# Recognition of a NifU-like domain by a nanobody

The target is a NifU-like domain protein from Pseudonocardiaceae, and the sequence shown may be one domain of the full protein. The site is largely nonpolar. It combines helical residues (A7, G10, L11, G14, D18, M51, V55, S58 and A59) with a loop running from C42 to P48.

Target sequence: MTIDHTALEGLRAGLEADDYSMEVTEAGDRLEIRISAGPDACADCLVPKDMMRSVLHSALGVPEEQIDINYPDETLEPGGR

Starting nanobody: EVQLAESGGGLVEPGGSLRLSCAASGRIASIDIMGWGRQAPGKQRELVATIDSGGSTGYVDSVKGRFTISRDNAKNTVYLQMNSLKPEDTAVYYCNAVLWDYDGNFLNSWGQGTQVTVSS

The two are predicted to dock like this:
Amino acid sequence: MTIDHTALEGLRAGLEADDYSMEVTEAGDRLEIRISAGPDACADCLVPKDMMRSVLHSALGVPEEQIDINYPDETLEPGGR
Amino acid sequence: EVQLAESGGGLVEPGGSLRLSCAASGRIASIDIMGWGRQAPGKQRELVATIDSGGSTGYVDSVKGRFTISRDNAKNTVYLQMNSLKPEDTAVYYCNAVLWDYDGNFLNSWGQGTQVTVSS
Repeated sequence: MTIDHTALEGLRAGLEADDYSMEVTEAGDRLEIRISAGPDACADCLVPKDMMRSVLHSALGVPEEQIDINYPDETLEPGGR
Repeated sequence: EVQLAESGGGLVEPGGSLRLSCAASGRIASIDIMGWGRQAPGKQRELVATIDSGGSTGYVDSVKGRFTISRDNAKNTVYLQMNSLKPEDTAVYYCNAVLWDYDGNFLNSWGQGTQVTVSS
């Protein structure tokens, strides 16, 4: 897939300023985003996944249904997005 | 070069209401999400209400039905109407904006905070 790497690095830098790291994996036409919290990150300060997925869609041009997001301390439970 | 300016905090009795306002200014290309967080003494800051550019909202369970978030995209302003206030709502309330500046930087900005105290 084709994604805007400049926008991706802007997102990563902004998250890193708040002590979050972002790992991006491209799998076919899907984009997997894993956000991990460092020791100084605010655990309850991330916007809802639905809104973050919308931010990623707007920034990277990937359809929301093709974006998988994992938030900090999240187990892989059904219903999580 | 982004500034968030909160107003509307104060002291109120249980059951009372307050309306918070926050305006974002500076070198802003777009604001994806606006919201409000709060930090009670001895606790971590938590988001309590969010609103995206299309008007879709999110709330933590403890404020649903009592708090209403709205935004005026033309003014880059977000509001929080807080009704039926309880002592446990006592906290510093922080304006939040998730945005892109003119240089392409992604920013998760917070204001300086406004105190809300609910006490008899």

Every structure and binding outcome described here is computed, not measured. Numbering is sequential along each chain and follows no antibody scheme.

In the starting model, the binder's CDR1 lies against target V47, M51 and V55, its CDR2 against P48 and M51, and its CDR3 against L11, G14, V55 and A59. Binder framework residues R45, L47 and W110 meet the target loop. All changes are made in the binder, and each mutant is built from and compared with the running best, initially the starting nanobody.

## 1. I51F, W100R and F106Y

As a variant of the running best, I51F/W100R/F106Y is predicted to be a much weaker binder. Binder I51 only grazes target M51, but W100 rests on target L11 and A59, and F106 on L11, G14 and V55. Adding a charge and a hydroxyl to this nonpolar CDR3 surface may be costly, though the mutant has no reliable docked structure in which to check.

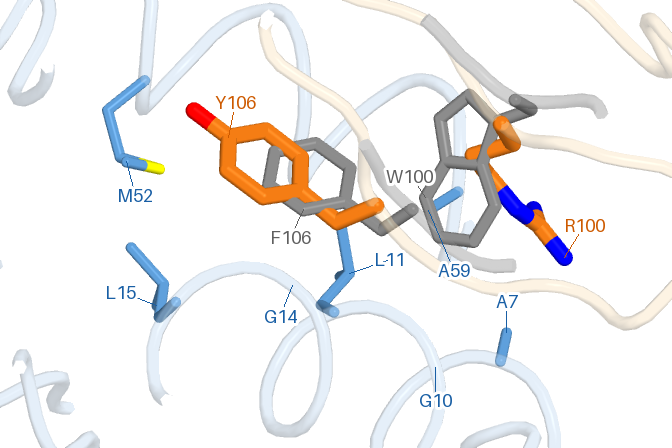
F106Y and W100R near target L11, G14 and A59, with old side chains gray, new ones orange and target residues blue. Dashes in these pictures mark polar contacts in a single prediction; the text goes by what most predictions agree on, which may be fewer bonds.

## 2. A29S and D32N

The A29S/D32N variant is expected to bind the target far worse. In CDR1, A29 makes no steady target contact, while D32 leans on target V55. Both changes are chemically mild, yet the mutant cannot be placed with confidence. The old contacts do not explain the loss.

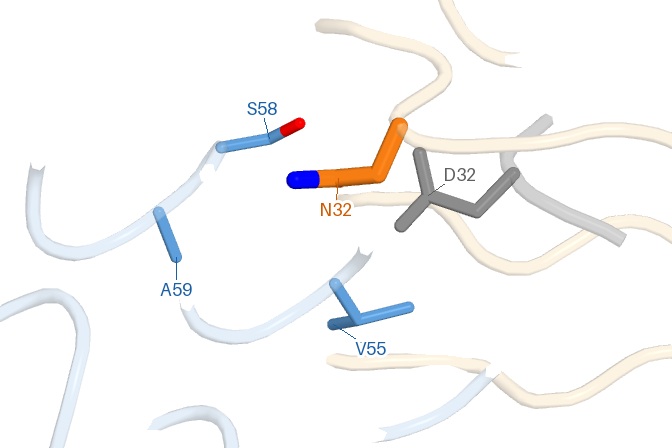
D32N beside target V55, S58 and A59.

## 3. G58P and F106L

Per the model, G58P/F106L probably lowers affinity sharply, and no dependable binding mode emerges. Proline restricts the CDR2 backbone where G58 brushes target M51. Leucine keeps position 106 hydrophobic but may cover target L11, G14 and V55 less fully than a flat ring. Either change could be responsible.

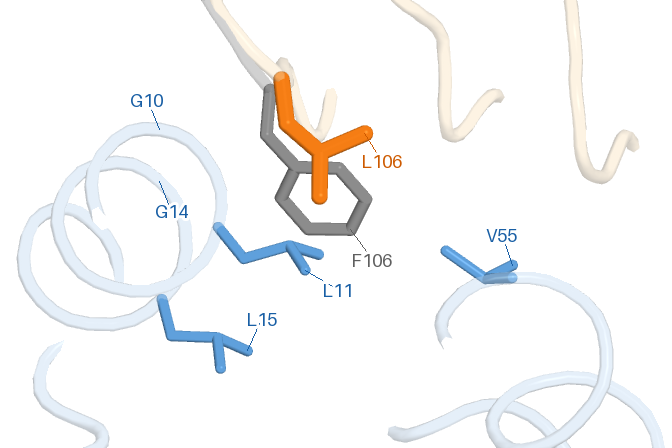
F106L near target L11, G14 and V55, with the mutant laid onto the earlier design's pose.

## 4. I33F and I51L

With I33F and I51L, the nanobody is predicted to be a much weaker binder, of uncertain placement. Binder I33 sits against target V47, M51 and V55, where a rigid ring may fit poorly. Binder I51 has little target contact, so any effect of leucine there may be indirect.

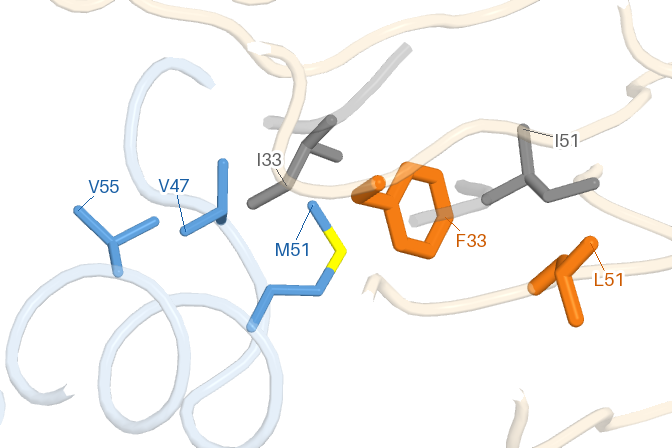
I33F and I51L with target V47, M51 and V55.

## 5. D32N, G58S and F106V

The D32N/G58S/F106V variant binds far worse in the prediction and finds no convincing pose. Position 32 loses its charge beside target V55, and position 58 gains a small polar group near target M51. Valine is much shorter than F106 and plausibly leaves target L11 and G14 uncovered.

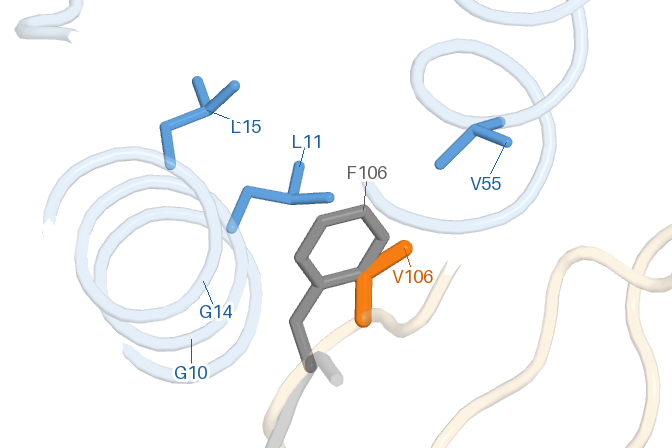
F106V facing target L11, G14 and V55.

## 6. D32I, D52I and W100D

Per the model, D32I/D52I/W100D probably causes a large drop in affinity. Isoleucine might seem suited to positions 32 and 52, which touch target V55 and M51. However, W100D replaces a broad ring on target L11 and A59 with a small carboxylate that prefers water. Without a trustworthy complex, these effects cannot be separated.

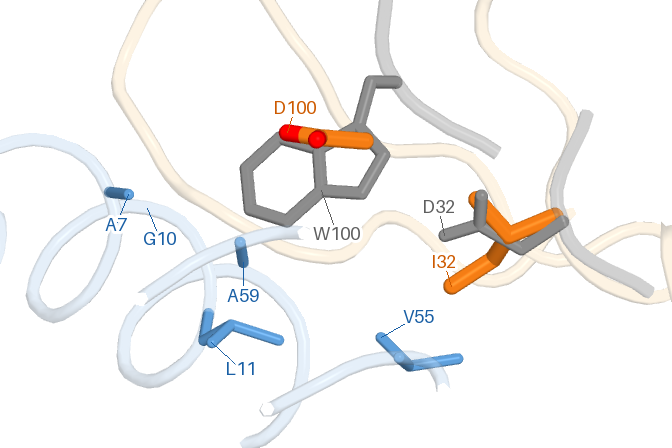
W100D and D32I near target L11, V55 and A59, with the mutant laid onto the earlier design's pose.

## 7. S56G, T57Q and F106G

As a variant of the running best, S56G/T57Q/F106G is computed to be a far weaker binder, with no well-defined pose. CDR2 residues S56 and T57 only skim target M51. F106G removes the whole side chain lying on target L11, G14 and V55, which makes it the likeliest cause.

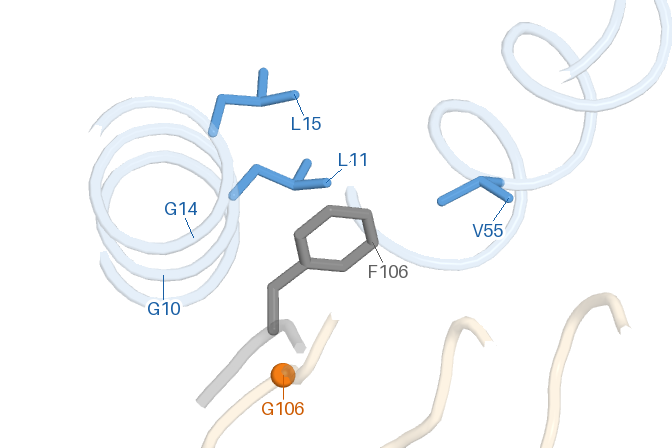
F106G opposite target L11, G14 and V55, with the mutant laid onto the earlier design's pose.

## 8. I33Y, G58H and V98W

The I33Y/G58H/V98W variant is predicted to bind the target worse. Binder H58 reaches target P48, and W98 meets target L15, whereas V98 only grazed target V47. Binder W100 also gains target A7. But Y33 keeps only target V55, giving up V47 and M51, while binder T50 loses P48 and F106 loses G14. The added bulk seems to disturb more packing than it supplies.

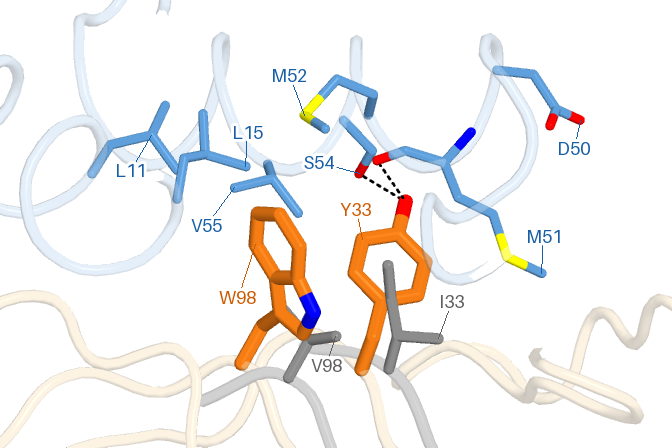
I33Y and V98W among target L15, M51 and V55.

## 9. D32S and I33Y

Per the model, D32S/I33Y probably weakens affinity greatly, leaving the binding mode unresolved. Serine offers target V55 less surface than aspartate does. Tyrosine again puts a large, polar-tipped ring where I33 fits against target V47, M51 and V55, and may crowd that spot.

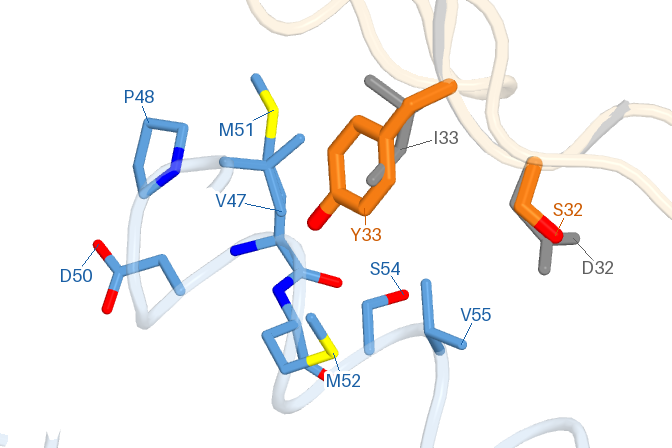
I33Y and D32S near target V47, M51 and V55, with the mutant laid onto the earlier design's pose.

## 10. D32N and V98L

As a variant of the running best, D32N/V98L is predicted to be a much stronger binder. N32 keeps the contact with target V55, now without a charge. In CDR3, the longer L98 settles against target V47, which valine hardly reached. The gain comes although binder I33 loses target V47, W100 loses A59 and F106 loses G14.

D32N also appears in mutants 2 and 5, which fare badly, so leucine is the more plausible source, though neither change is tested alone. Both are carried into the new running best.

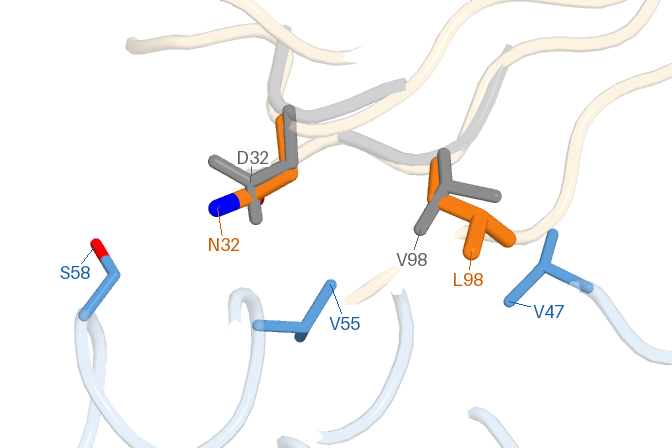
D32N and V98L with target V47, V55 and S58.

## 11. T50I and L98I

The T50I/L98I variant is expected to bind far worse and cannot be docked reliably. T50I enlarges a CDR2 residue resting on target P48 and M51 and removes its hydroxyl. Isoleucine at 98 branches nearer the backbone than leucine and may meet target V47 less well. Shape seems to matter beyond hydrophobicity.

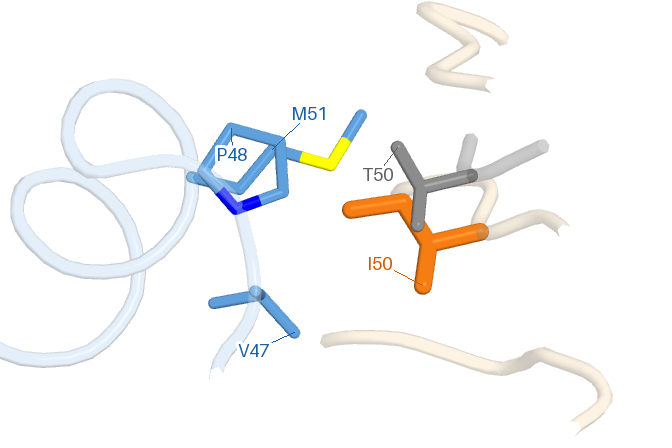
T50I beside target V47, P48 and M51.

## 12. N32Q, I51V and G104K

Per the model, N32Q/I51V/G104K probably boosts affinity for the target. Q32 lies on target V55 as asparagine did, binder V51 still only brushes target M51, and K104 in CDR3 remains at the fringe of target G10. These essentially unchanged contacts do not explain the gain. The mutant becomes the running best, with all three changes retained.

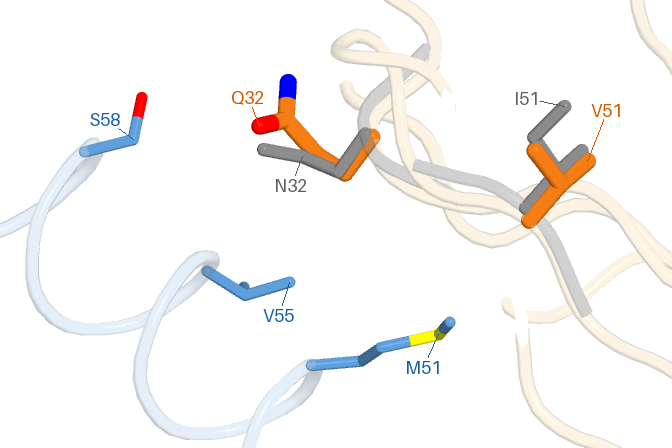
N32Q and I51V near target M51, V55 and S58.

## 13. I33F and F106Y

With I33F and F106Y, the running best becomes a much weaker binder in the prediction. F33 adds target S54 to the existing contacts with M51 and V55. Y106 keeps target L11 and V55, adds G14, and forms a backbone-to-backbone hydrogen bond with G10. Binder W100 regains target A59, and N108 hydrogen-bonds to the backbone of target C45.

The pose shifts, however. Binder R45 and L47 both lose their packing against target C45, and L47 loses its backbone hydrogen bond with target D44. The new contacts apparently cannot make up for this loosened framework grip.

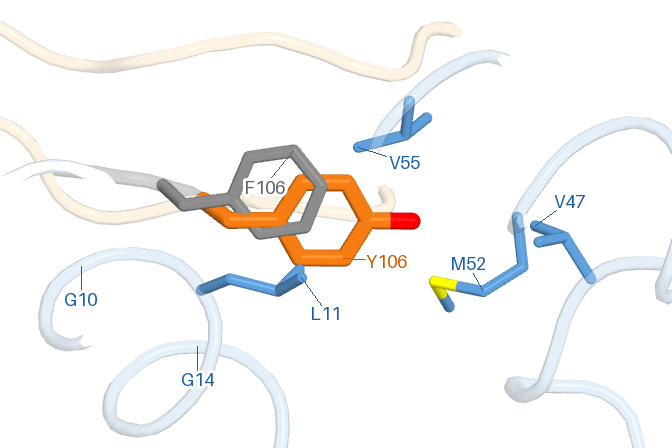
F106Y among target G10, L11, G14 and V55.

## 14. L98M, F106L and N108D

The L98M/F106L/N108D variant is computed to bind far worse, with no credible pose. Methionine is more flexible than leucine against target V47, and F106L removes the ring from target L11 and V55. In the running best, CDR3 residue N108 hydrogen-bonds to target D18, so aspartate here would probably set two negative charges together.

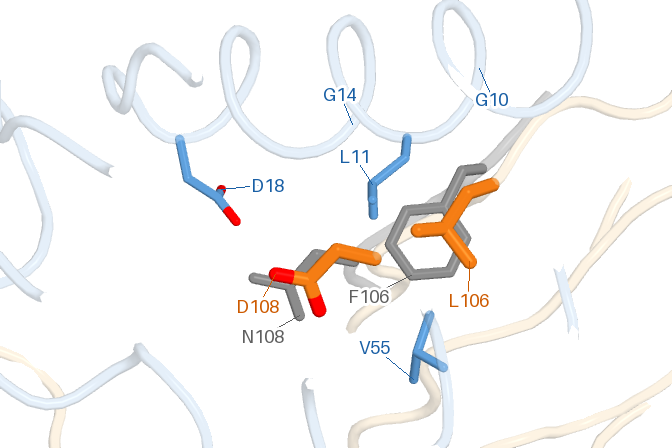
F106L and N108D near target L11, D18 and V55.

## 15. D52G and G58L

Per the model, D52G/G58L probably lowers affinity greatly, and the complex becomes uncertain. Both binder positions have only marginal contact with target M51 in the running best, so lost contacts explain little. Adding one glycine and replacing another may alter the shape of CDR2.

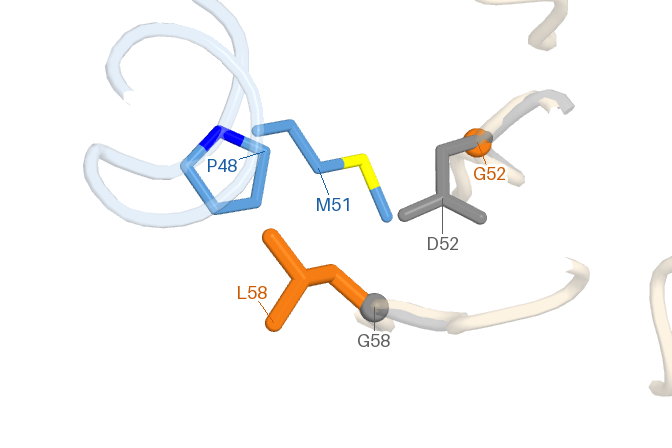
G58L and D52G near target P48 and M51, with the mutant laid onto the earlier design's pose.

## 16. T57R, L98V and K104R

As a variant of the running best, T57R/L98V/K104R is predicted to be a weaker binder. R57 still only skims target M51, and R104 trades a faint contact with target G10 for faint ones with D4, T6 and A7. Binder I33 regains target V47 and D52 regains M51, but V98 falls back to grazing V47. This supports a role for leucine at 98, although the arginines may contribute.

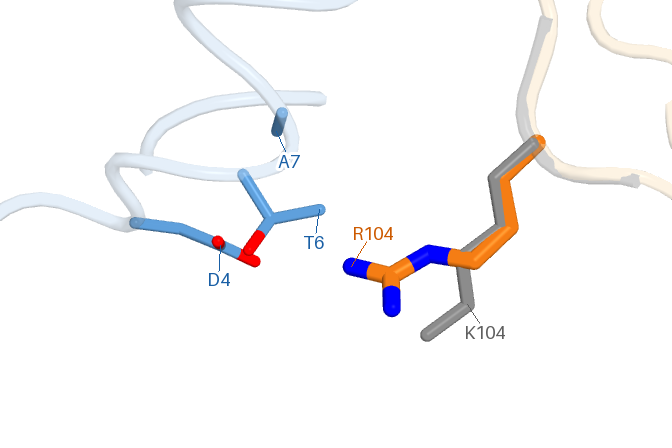
K104R near target D4, T6 and A7.

## 17. W100I and K104R

The W100I/K104R variant is expected to bind the target far worse and has no reliable placement. In the running best, W100 spreads across target A7, G10 and L11, a shallow helical surface that isoleucine probably cannot cover. K104 is peripheral, making the loss of tryptophan the more likely cause.

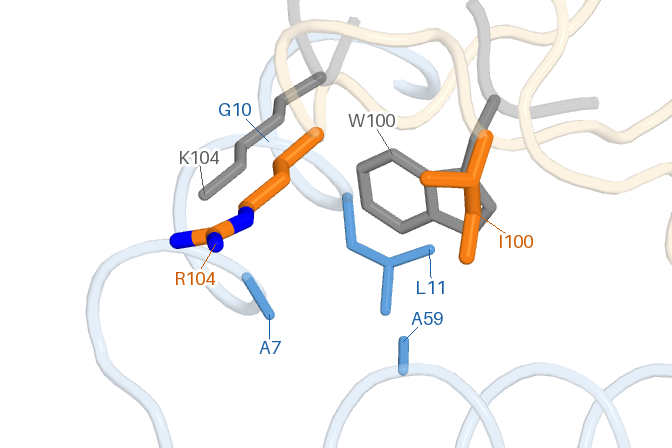
W100I and K104R near target A7, G10 and L11.

## What the target favors

The best design overall is mutant 12, which carries D32Q, I51V, V98L and G104K relative to the start. It is predicted to bind far better than the starting nanobody, and its interface is modelled with confidence.

Final nanobody: EVQLAESGGGLVEPGGSLRLSCAASGRIASIQIMGWGRQAPGKQRELVATVDSGGSTGYVDSVKGRFTISRDNAKNTVYLQMNSLKPEDTAVYYCNALLWDYDKNFLNSWGQGTQVTVSS

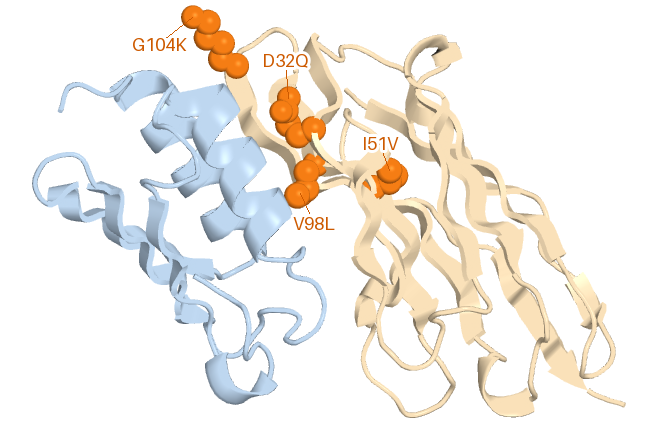
The whole final complex, with the target pale blue, the binder pale orange and side chains that differ from the start as orange spheres.

Because every mutant combines changes, preferences at single positions are inferences. The predictions favor broad aromatic side chains in CDR3, with W100 over target A7, G10 and L11, and F106 over L11 and V55. They favor leucine at 98 to reach target V47, and the compact I33 and T50 around target M51, with I33 also meeting V55 and T50 meeting P48. Neutral amides suit the edges, where Q32 lies on target V55 and N108 hydrogen-bonds to D18. The framework holds the target loop, with binder R45, L47 and W110 against C45, and the L47 backbone bonded to D44.

The predictions disfavor mutants that put a ring at 33, shrink or add polarity to 100 or 106, replace L98, or place an acid opposite target D18. Those replacing binder G58 also fare poorly. Above all, they favor a close nonpolar fit that preserves the framework's hold on the loop over extra contacts that come with a shifted pose.